Student: A leucine sits exposed on a helix of the target, an RES domain-containing protein from Desulfuromonadia, with charged residues around it. A 63-residue minibinder is modelled against that patch.

The target sequence is MPPVETGERLSRYILQKSHVRQDNTLRADPFIPHPHADLSVTRHLELDAKAIWDIGEDVARQTGKALHGRAENLAGAYQGQSLSVVAAPVAGNRNHANVIGWPADKPAQKIIALEIAARSRYVPRPE

The starting binder is MSREEKLDELERRVEDEIDRQYLLGVRALVEEFGDASEEGIEVLRERYIAATEAAERVFKRLR

Computed backbone of the complex, before any changes:
């Protein structure tokens, strides 16, 4: 897989309904790297919308949760927080990437997550 | 519901609203000014930290 470019679109899947407010703003929670200071995202590279949603369904299934939607960002939204987005293909998702370089300080992680959430576009799962 | 449970729930709601207001402010500045929004976002971050610290003091006093 090629290096992640700043202008590349990424998705973070939303697996809890409570992570989205009634006004469709995102809470910080889906962007906090827990437990291991890695945050998984899916690169849109070479994927159509169906493939992006199919991957999201697989992610939800692997964790025993339901898929509610996804948060879209350009990779630049993460990189602008001094994080790195590193291609990390895994079995069942060639488009997997890790967001790394998080500070150890939990309050600092939350501020970063809020900044990313503010820049994200929430896309609800189609019915 | 116990007093402690009521305070925990109220604290979560207050903190969530502080978070939401910060998010909306950042979004508005980015939408209006793009990359030039950084100075304004720094001010909002300072206010966010102050608001969360004030909320912590309130709920410590109530407990």
């Amino acid at each position: 897989m090629p290096p992640v470019e700043t202008g590349e679109r990424l998705s973070r899947y939303i697996l809890q309904k409570s992570h989205v407010r009634q006004d469709n703003t995102l809470r910080a929670d889906p962007f906090i790297p827990h437990p291991h200071a890695d945050l998984s995202v899916t690169r849109h590279l070479e994927l159509d919308a169906k493939a992006i949603w199919d991957i999201g369904e697989d992610v939800a299934r692997q964790t025993g949760k339901a898929l509610h939607g996804r948060a879209e960002n350009l990779a630049g939204a993460y990189q602008g927080q001094s994080l790195s987005v590193v291609a990390a293909p895994v079995a069942g998702n060639r488009n997997h990437a890790n967001v790394i370089g998080w500070p150890a300080d939990k309050p600092a992680q939350k501020i970063i997550a809020l900044e990313i959430a503010a820049r994200s576009r929430y896309v609800p799962r189609p019915e | 519901m116990s007093r402690e449970e009521k305070l925990d729930e109220l604290e979560r709601r207050v903190e969530d609203e502080i978070d939401r207001q910060y998010l909306l402010g950042v979004r508005a500045l980015v939408e209006e000014f793009g990359d030039a929004s950084e100075e304004g976002i720094e001010v909002l971050r300072e206010r966010y930290i102050a608001a969360t610290e004030a909320a912590e003091r309130v709920f410590k006093r109530l407990r």

Tutor: That is the target's Leu114, touched by binder Asp19 and Tyr22 on helix 1 and Tyr48 on helix 2. All structures and outcomes here are computed, not measured. Each variant is compared with its parent, the best design so far.

Student: What happens with binder Leu24 to Ile and Ile49 to Thr?

Tutor: Leu24 grazes target Thr25, and Ile49 rests against target Ile111. The variant scores below the parent. Ile24 only brushes target Asp23, while Thr49 and binder Arg45 both lose touch with target Ile111. Leaving that hydrophobic side chain less covered is a plausible cost.

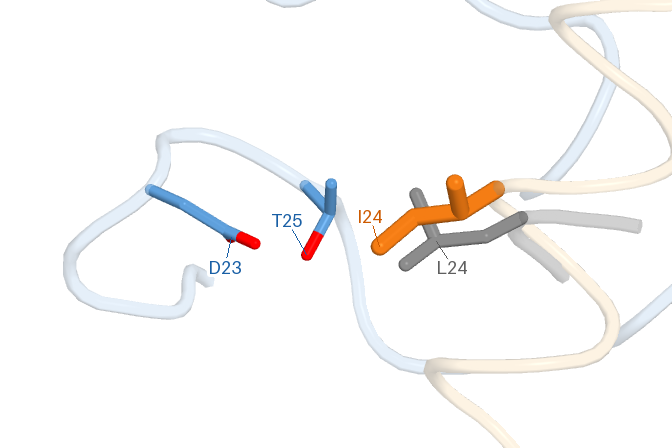
Leu24 to Ile near target Asp23 and Thr25, with the old side chain gray, the new one orange and target residues blue. Only one of the repeated predictions is pictured each time, with dashes for its possible hydrogen bonds; some don't hold up in repeat predictions, and the text doesn't count them.

Student: And Arg20 to Glu with Val30 to Leu?

Tutor: On helix 1, Arg20 lies against target Arg21 and forms a salt bridge with target Asp23; Val30 skims target Arg119. These mutations are predicted to destabilize the complex. Leu30 meets that arginine more fully, but Glu20 loses the bridge, and binder Asp16 loses its own to target Arg21. The added packing may not repay those losses.

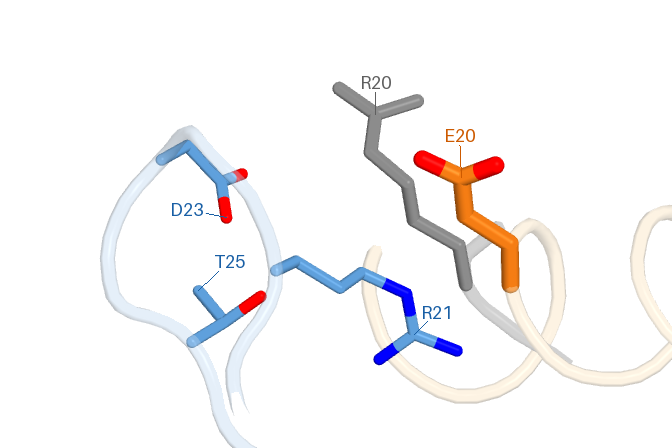
Arg20 to Glu beside target Arg21, Asp23 and Thr25.

Student: What about Asp16 to Asn and Arg45 to Met?

Tutor: Asp16 pairs with target Arg21 and Arg27, while Arg45 pairs with target Glu115 and touches Ile111. This variant scores far below the parent. Asn16 hydrogen-bonds to target Arg21 and Met45 still touches target Ile111, so the missing charges are the likely cause, though their shares cannot be separated.

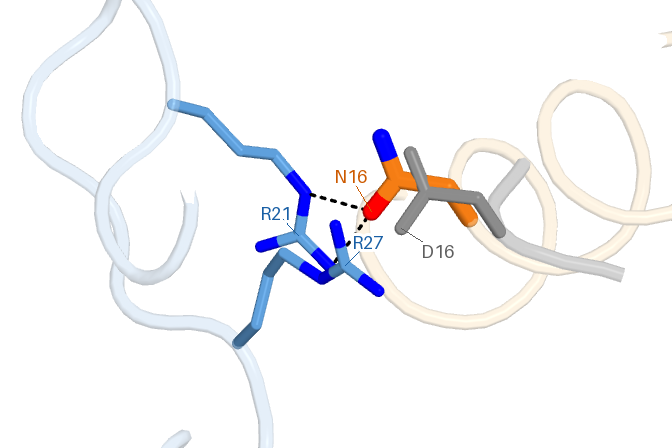
Asp16 to Asn beside target Arg21 and Arg27.

Student: How does Asp19 to Leu with Ile41 to Glu fare?

Tutor: Asp19 bridges to target Lys110 beside Leu114; Ile41, on helix 2, lightly touches target Glu115 and Arg119. The pair is predicted to destabilize the complex greatly, and no reliable pose emerges. Leucine cannot pair with lysine, and the new glutamate might repel target Glu115.

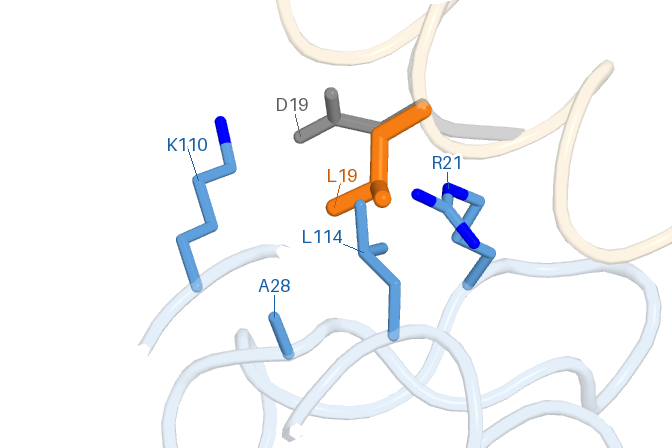
Asp19 to Leu, laid onto the parent's pose, near target Lys110 and Leu114.

Student: And Gln21 to Arg with Leu23 to Met?

Tutor: Gln21 has no lasting target contact, and Leu23 sits against target Thr25, Ala117 and Ala118. The variant scores above the parent and replaces it. Binder Arg21 also finds no partner, but Met23 reaches target Leu26 and Leu114 as well as both alanines. Flexible methionine may fit this surface better, although neither mutation is tested alone.

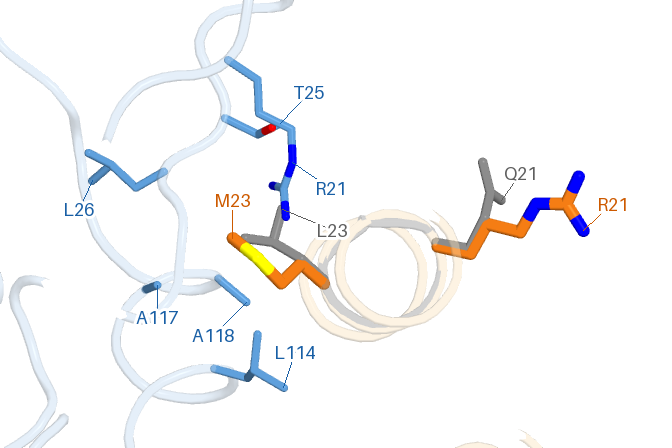
Leu23 to Met and Gln21 to Arg, with target Leu26, Leu114, Ala117 and Ala118.

Student: What does Arg20 to Glu do alongside Glu32 to Arg?

Tutor: Arg20 still contacts target Arg21 and Asp23, while Glu32 has no steady partner. The result is about level with the parent, which stays. Glu20 sits near the like charge of target Asp23, and binder Asp16 again loses target Arg21. Arg32 makes no contact, but binder Arg27 gains packing against target Thr25 and Ala118, which may compensate.

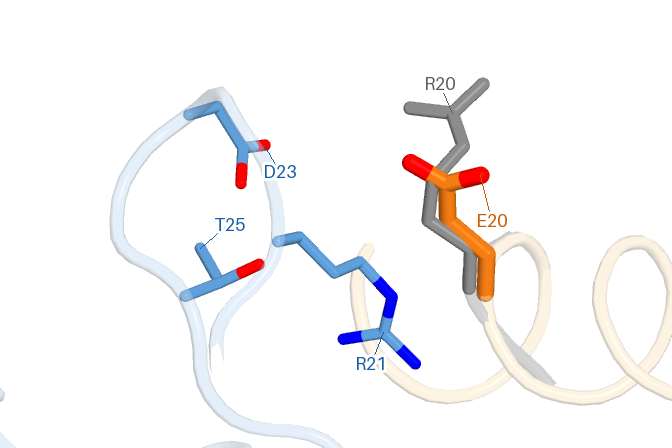
Arg20 to Glu among target Arg21, Asp23 and Thr25.

Student: How about Val26 to Trp and Tyr48 to Glu?

Tutor: Val26 touches target Ala118, and Tyr48 covers target Ile111 and Leu114. The variant scores far below its parent. Trp26 spreads over target Glu115, Ala118 and Arg119, and Glu48 keeps the old contacts while bridging to target Lys110. Those gains do not explain the drop; crowding or a partly buried charge might.

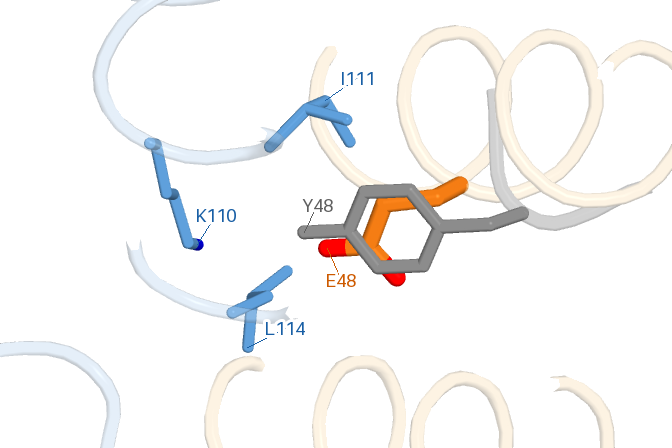
Tyr48 to Glu beside target Lys110, Ile111 and Leu114.

Student: And Arg20 to Asp with Ile41 to Gln?

Tutor: Arg20 bridges to target Asp23, and Ile41 grazes target Glu115 and Arg119. Together the mutations are predicted to destabilize the complex substantially. Asp20 pairs with target Arg21, which binder Asp16 loses, and Gln41 hydrogen-bonds to target Arg119. Binder Arg27 also comes close to target Arg21, so repulsion may contribute.

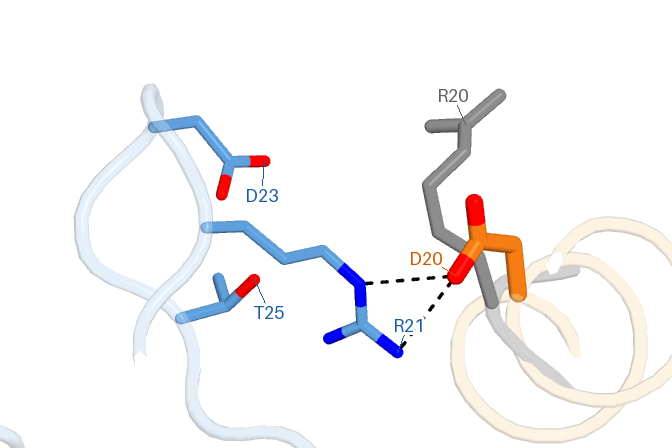
Arg20 to Asp near target Arg21, Asp23 and Thr25.

Student: What of Asp16 to Glu and Tyr48 to Phe?

Tutor: Asp16 pairs with target Arg21 and Arg27; Tyr48 lies on target Ile111 and Leu114. The prediction is essentially unchanged, so the parent stays. Glu16 and Phe48 preserve those contacts, suggesting that charge and ring matter more than exact length or a hydroxyl.

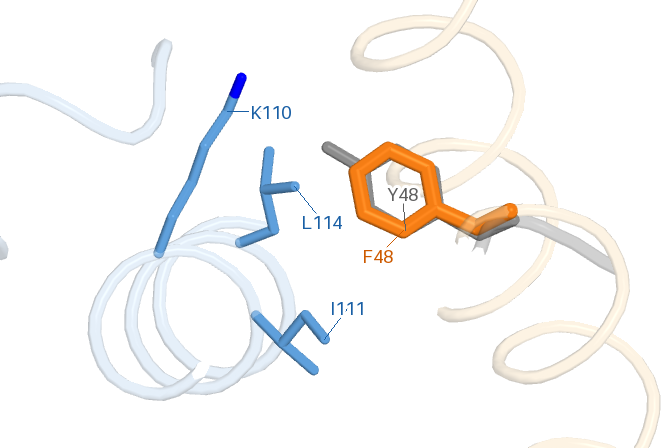
Tyr48 to Phe beside target Lys110, Ile111 and Leu114.

Student: And Arg20 to Tyr with Glu39 to Pro?

Tutor: Arg20 contacts target Arg21 and Asp23, whereas Glu39, on helix 2, has no steady target contact. This pair is predicted to stabilize the complex and is carried forward. Tyr20 lies against both loop residues and hydrogen-bonds to the aspartate, while binder Met23 shifts to target Thr25 and Ala118. A ring with a polar tip plausibly suits this loop, though Pro39, still without contacts, could help indirectly.

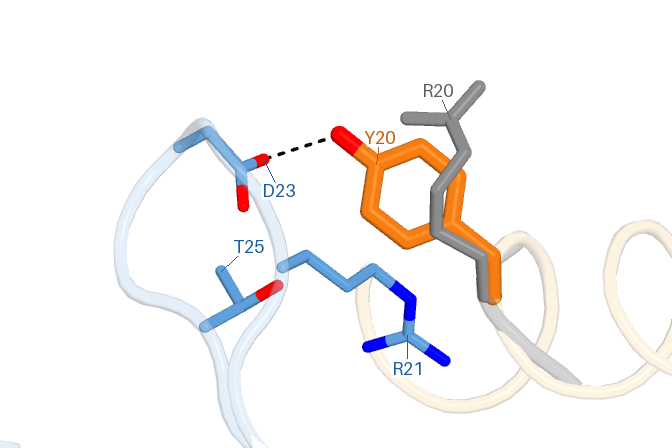
Arg20 to Tyr with target Arg21, Asp23 and Thr25.

Student: What follows from Asp16 to Gln and Tyr22 to Trp?

Tutor: Asp16 bridges to the target's loop arginines; Tyr22 covers target Leu114 and Glu115, hydrogen-bonding to the latter. This variant scores far below the new parent. Gln16 merely touches target Arg27, and Trp22 keeps the packing without the hydrogen bond. Packing apparently cannot replace those polar links.

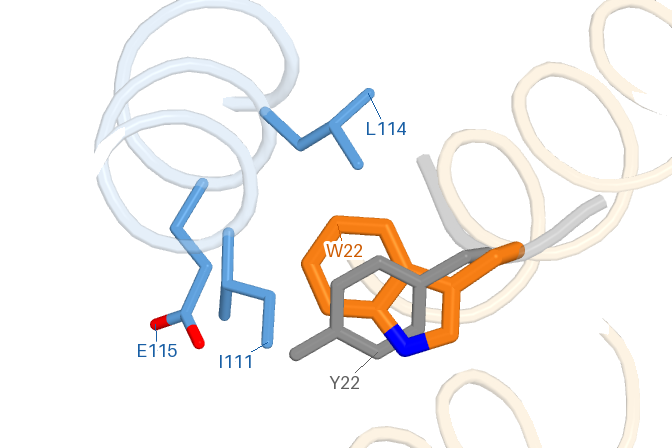
Tyr22 to Trp beside target Ile111, Leu114 and Glu115.

Student: And Asp19 to Trp with binder Arg27 to Ile?

Tutor: Asp19 pairs with target Lys110, and binder Arg27 hydrogen-bonds to the backbone of target Ala118. The mutations are predicted to destabilize the complex severely. The binder adopts another pose, with Trp19 hydrogen-bonding to target Asp23 and Thr25 and Ile27 out of contact. Lost anchors and added bulk probably disfavor the earlier arrangement.

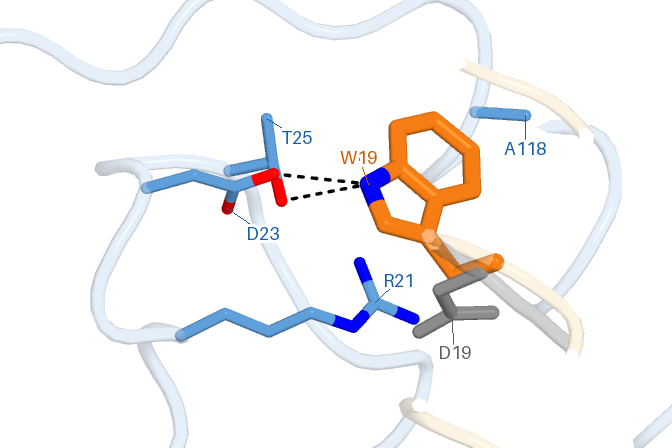
Asp19 to Trp, with the parent laid onto the new pose, near target Arg21, Asp23, Thr25 and Ala118.

Student: How about binder Arg27 to Asp and Val30 to Phe?

Tutor: The arginine holds that same backbone, and Val30 brushes target Arg119. The variant scores far below the parent. Neither new residue keeps a target contact. Aspartate cannot donate arginine's hydrogen bond, which may explain part of the loss.

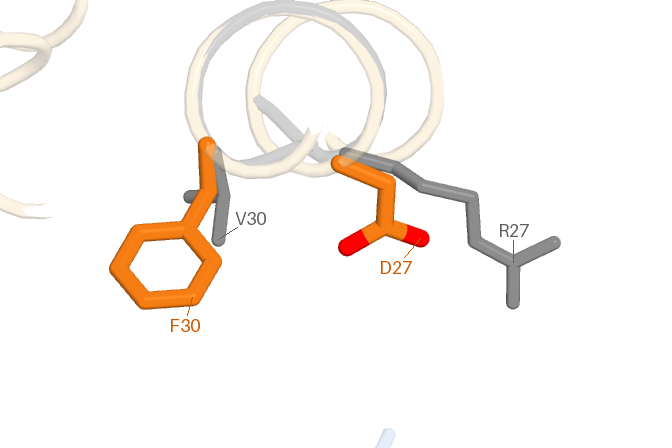
Arg27 to Asp and Val30 to Phe, with the parent laid onto the new pose and no target residue close enough to draw.

Student: What about Tyr22 to Asn with Arg45 to Leu?

Tutor: Both original residues engage target Glu115, by hydrogen bond and salt bridge respectively. Replacing them is predicted to destabilize the complex greatly. The binder's placement becomes uncertain, perhaps because that glutamate loses both partners.

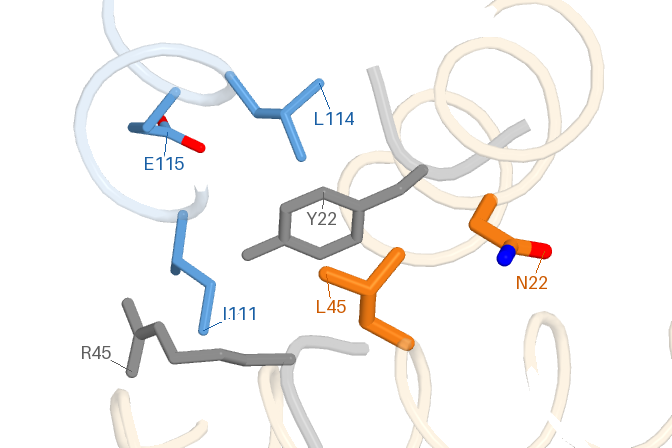
Tyr22 to Asn and Arg45 to Leu near target Ile111, Leu114 and Glu115.

Student: And Tyr22 to Asn with Asp16 to Thr?

Tutor: Tyr22 meets target Leu114 and Glu115, and Asp16 the target's loop arginines. This also scores far below the parent, without a dependable pose. Removing a ring and a charge probably weakens the hold on helix and loop together.

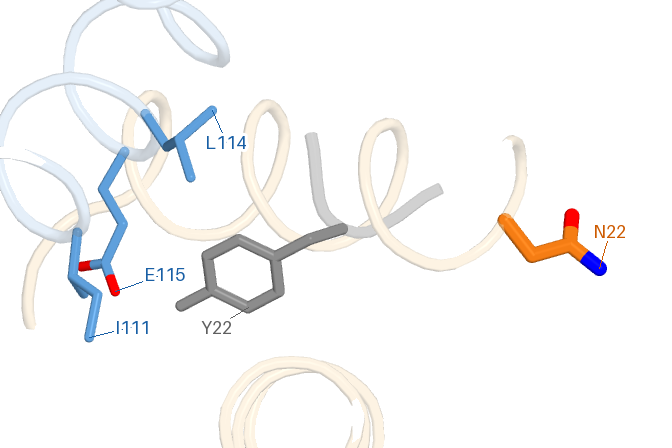
Tyr22 to Asn, laid onto the parent's pose, near target Ile111, Leu114 and Glu115.

Student: What if Asp16 to Thr accompanies Met23 to Trp?

Tutor: Asp16 has those salt bridges, and Met23 nestles against target Thr25 and Ala118. A large destabilization is predicted, and the new contacts are too uncertain to read. Threonine lacks the charge, and tryptophan may be too bulky here.

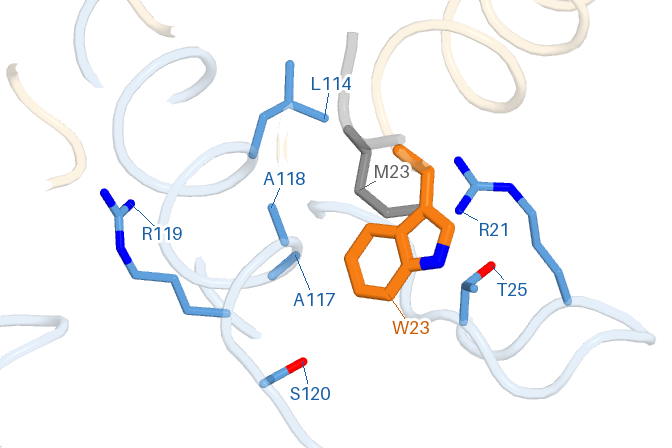
Met23 to Trp, laid onto the parent's pose, near target Thr25, Leu114, Ala117 and Ala118.

Student: And Tyr20 to Met with Arg45 to Tyr?

Tutor: Tyr20 contacts target Arg21 and Asp23; Arg45 contacts target Ile111 and Glu115. The variant scores far below the parent and cannot be placed reliably. Losing both the loop hydrogen bond and the helix salt bridge is a likely reason.

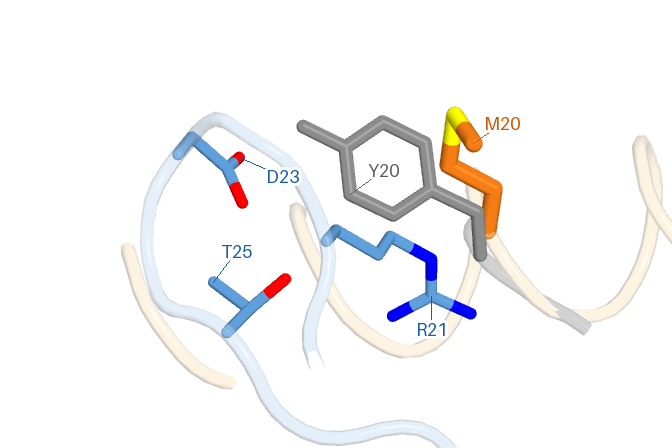
Tyr20 to Met near target Arg21, Asp23 and Thr25.

Student: How do Tyr20 to Lys and Tyr22 to Glu fare?

Tutor: These tyrosines hydrogen-bond to target Asp23 and Glu115, respectively. The mutations are predicted to destabilize the complex sharply, leaving the pose unresolved. Both rings are gone, and Glu22 may repel target Glu115.

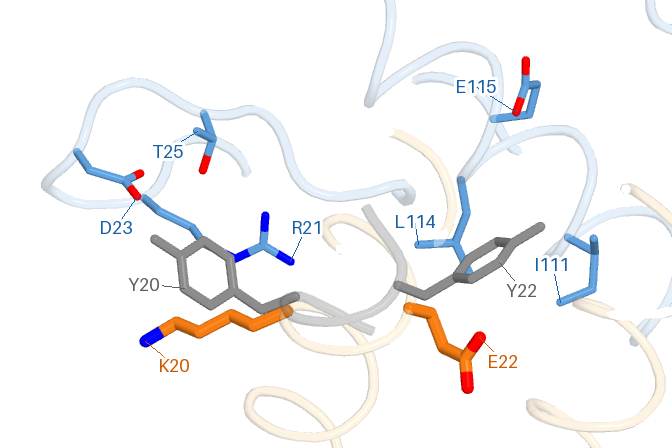
Tyr20 to Lys and Tyr22 to Glu with target Arg21, Asp23, Leu114 and Glu115.

Student: And Tyr20 to Leu with binder Arg27 to Ala?

Tutor: Tyr20 hydrogen-bonds to target Asp23, and the arginine to the backbone of target Ala118. This variant scores far below the parent, with no trustworthy pose. Neither new side chain can form hydrogen bonds, which probably contributes.

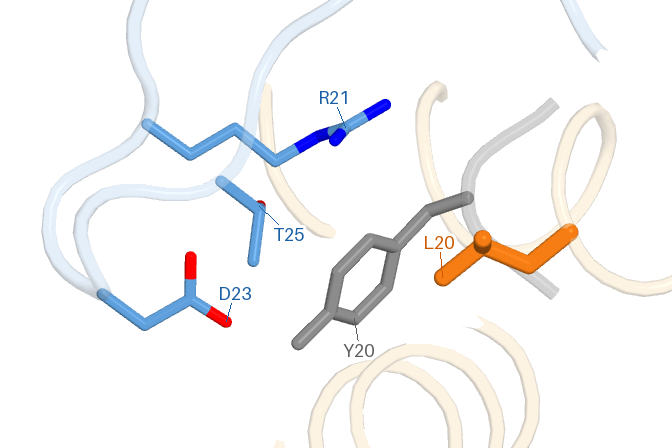
Tyr20 to Leu near target Arg21, Asp23 and Thr25.

Student: Which design comes out best?

Tutor: The one carrying Arg20 to Tyr, Gln21 to Arg, Leu23 to Met and Glu39 to Pro. It scores above the start, and its interface is predicted with confidence.

Its sequence is MSREEKLDELERRVEDEIDYRYMLGVRALVEEFGDASEPGIEVLRERYIAATEAAERVFKRLR

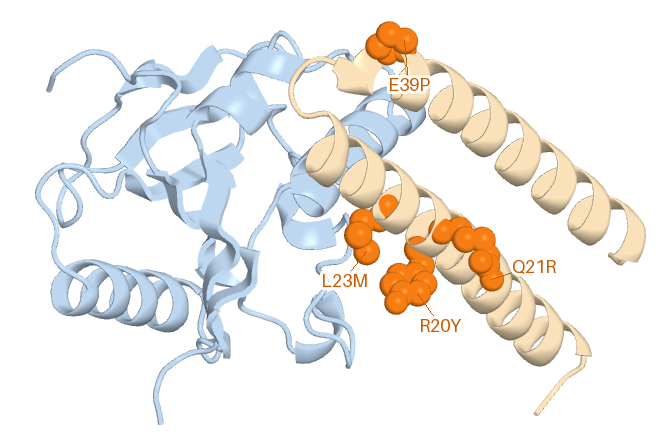
The final complex, with the target pale blue, the binder pale orange and side chains that differ from the start as orange spheres.

Student: So what does this target want from a binder?

Tutor: The mutations come in pairs, so individual roles are inferred. The predictions favor hydrophobic cover for target Ile111, Leu114 and Ala118, supplied by binder Met23, Val26, Ile49 and an aromatic ring at 48. Around that, they favor acids at binder position 16, facing target Arg21 and Arg27, and at 19, facing target Lys110. Binder Tyr20 suits target Asp23, binder Tyr22 and Arg45 suit target Glu115, and binder Arg27 reaches the backbone of target Ala118.

They disfavor variants that remove the charges at binder positions 16, 19, 27 or 45, replace Tyr20 or Tyr22, put an acid at 48, or push tryptophan into the interface. Extra contacts alone are not enough: the favored side chains cover the hydrophobic patch while keeping its polar neighbors paired.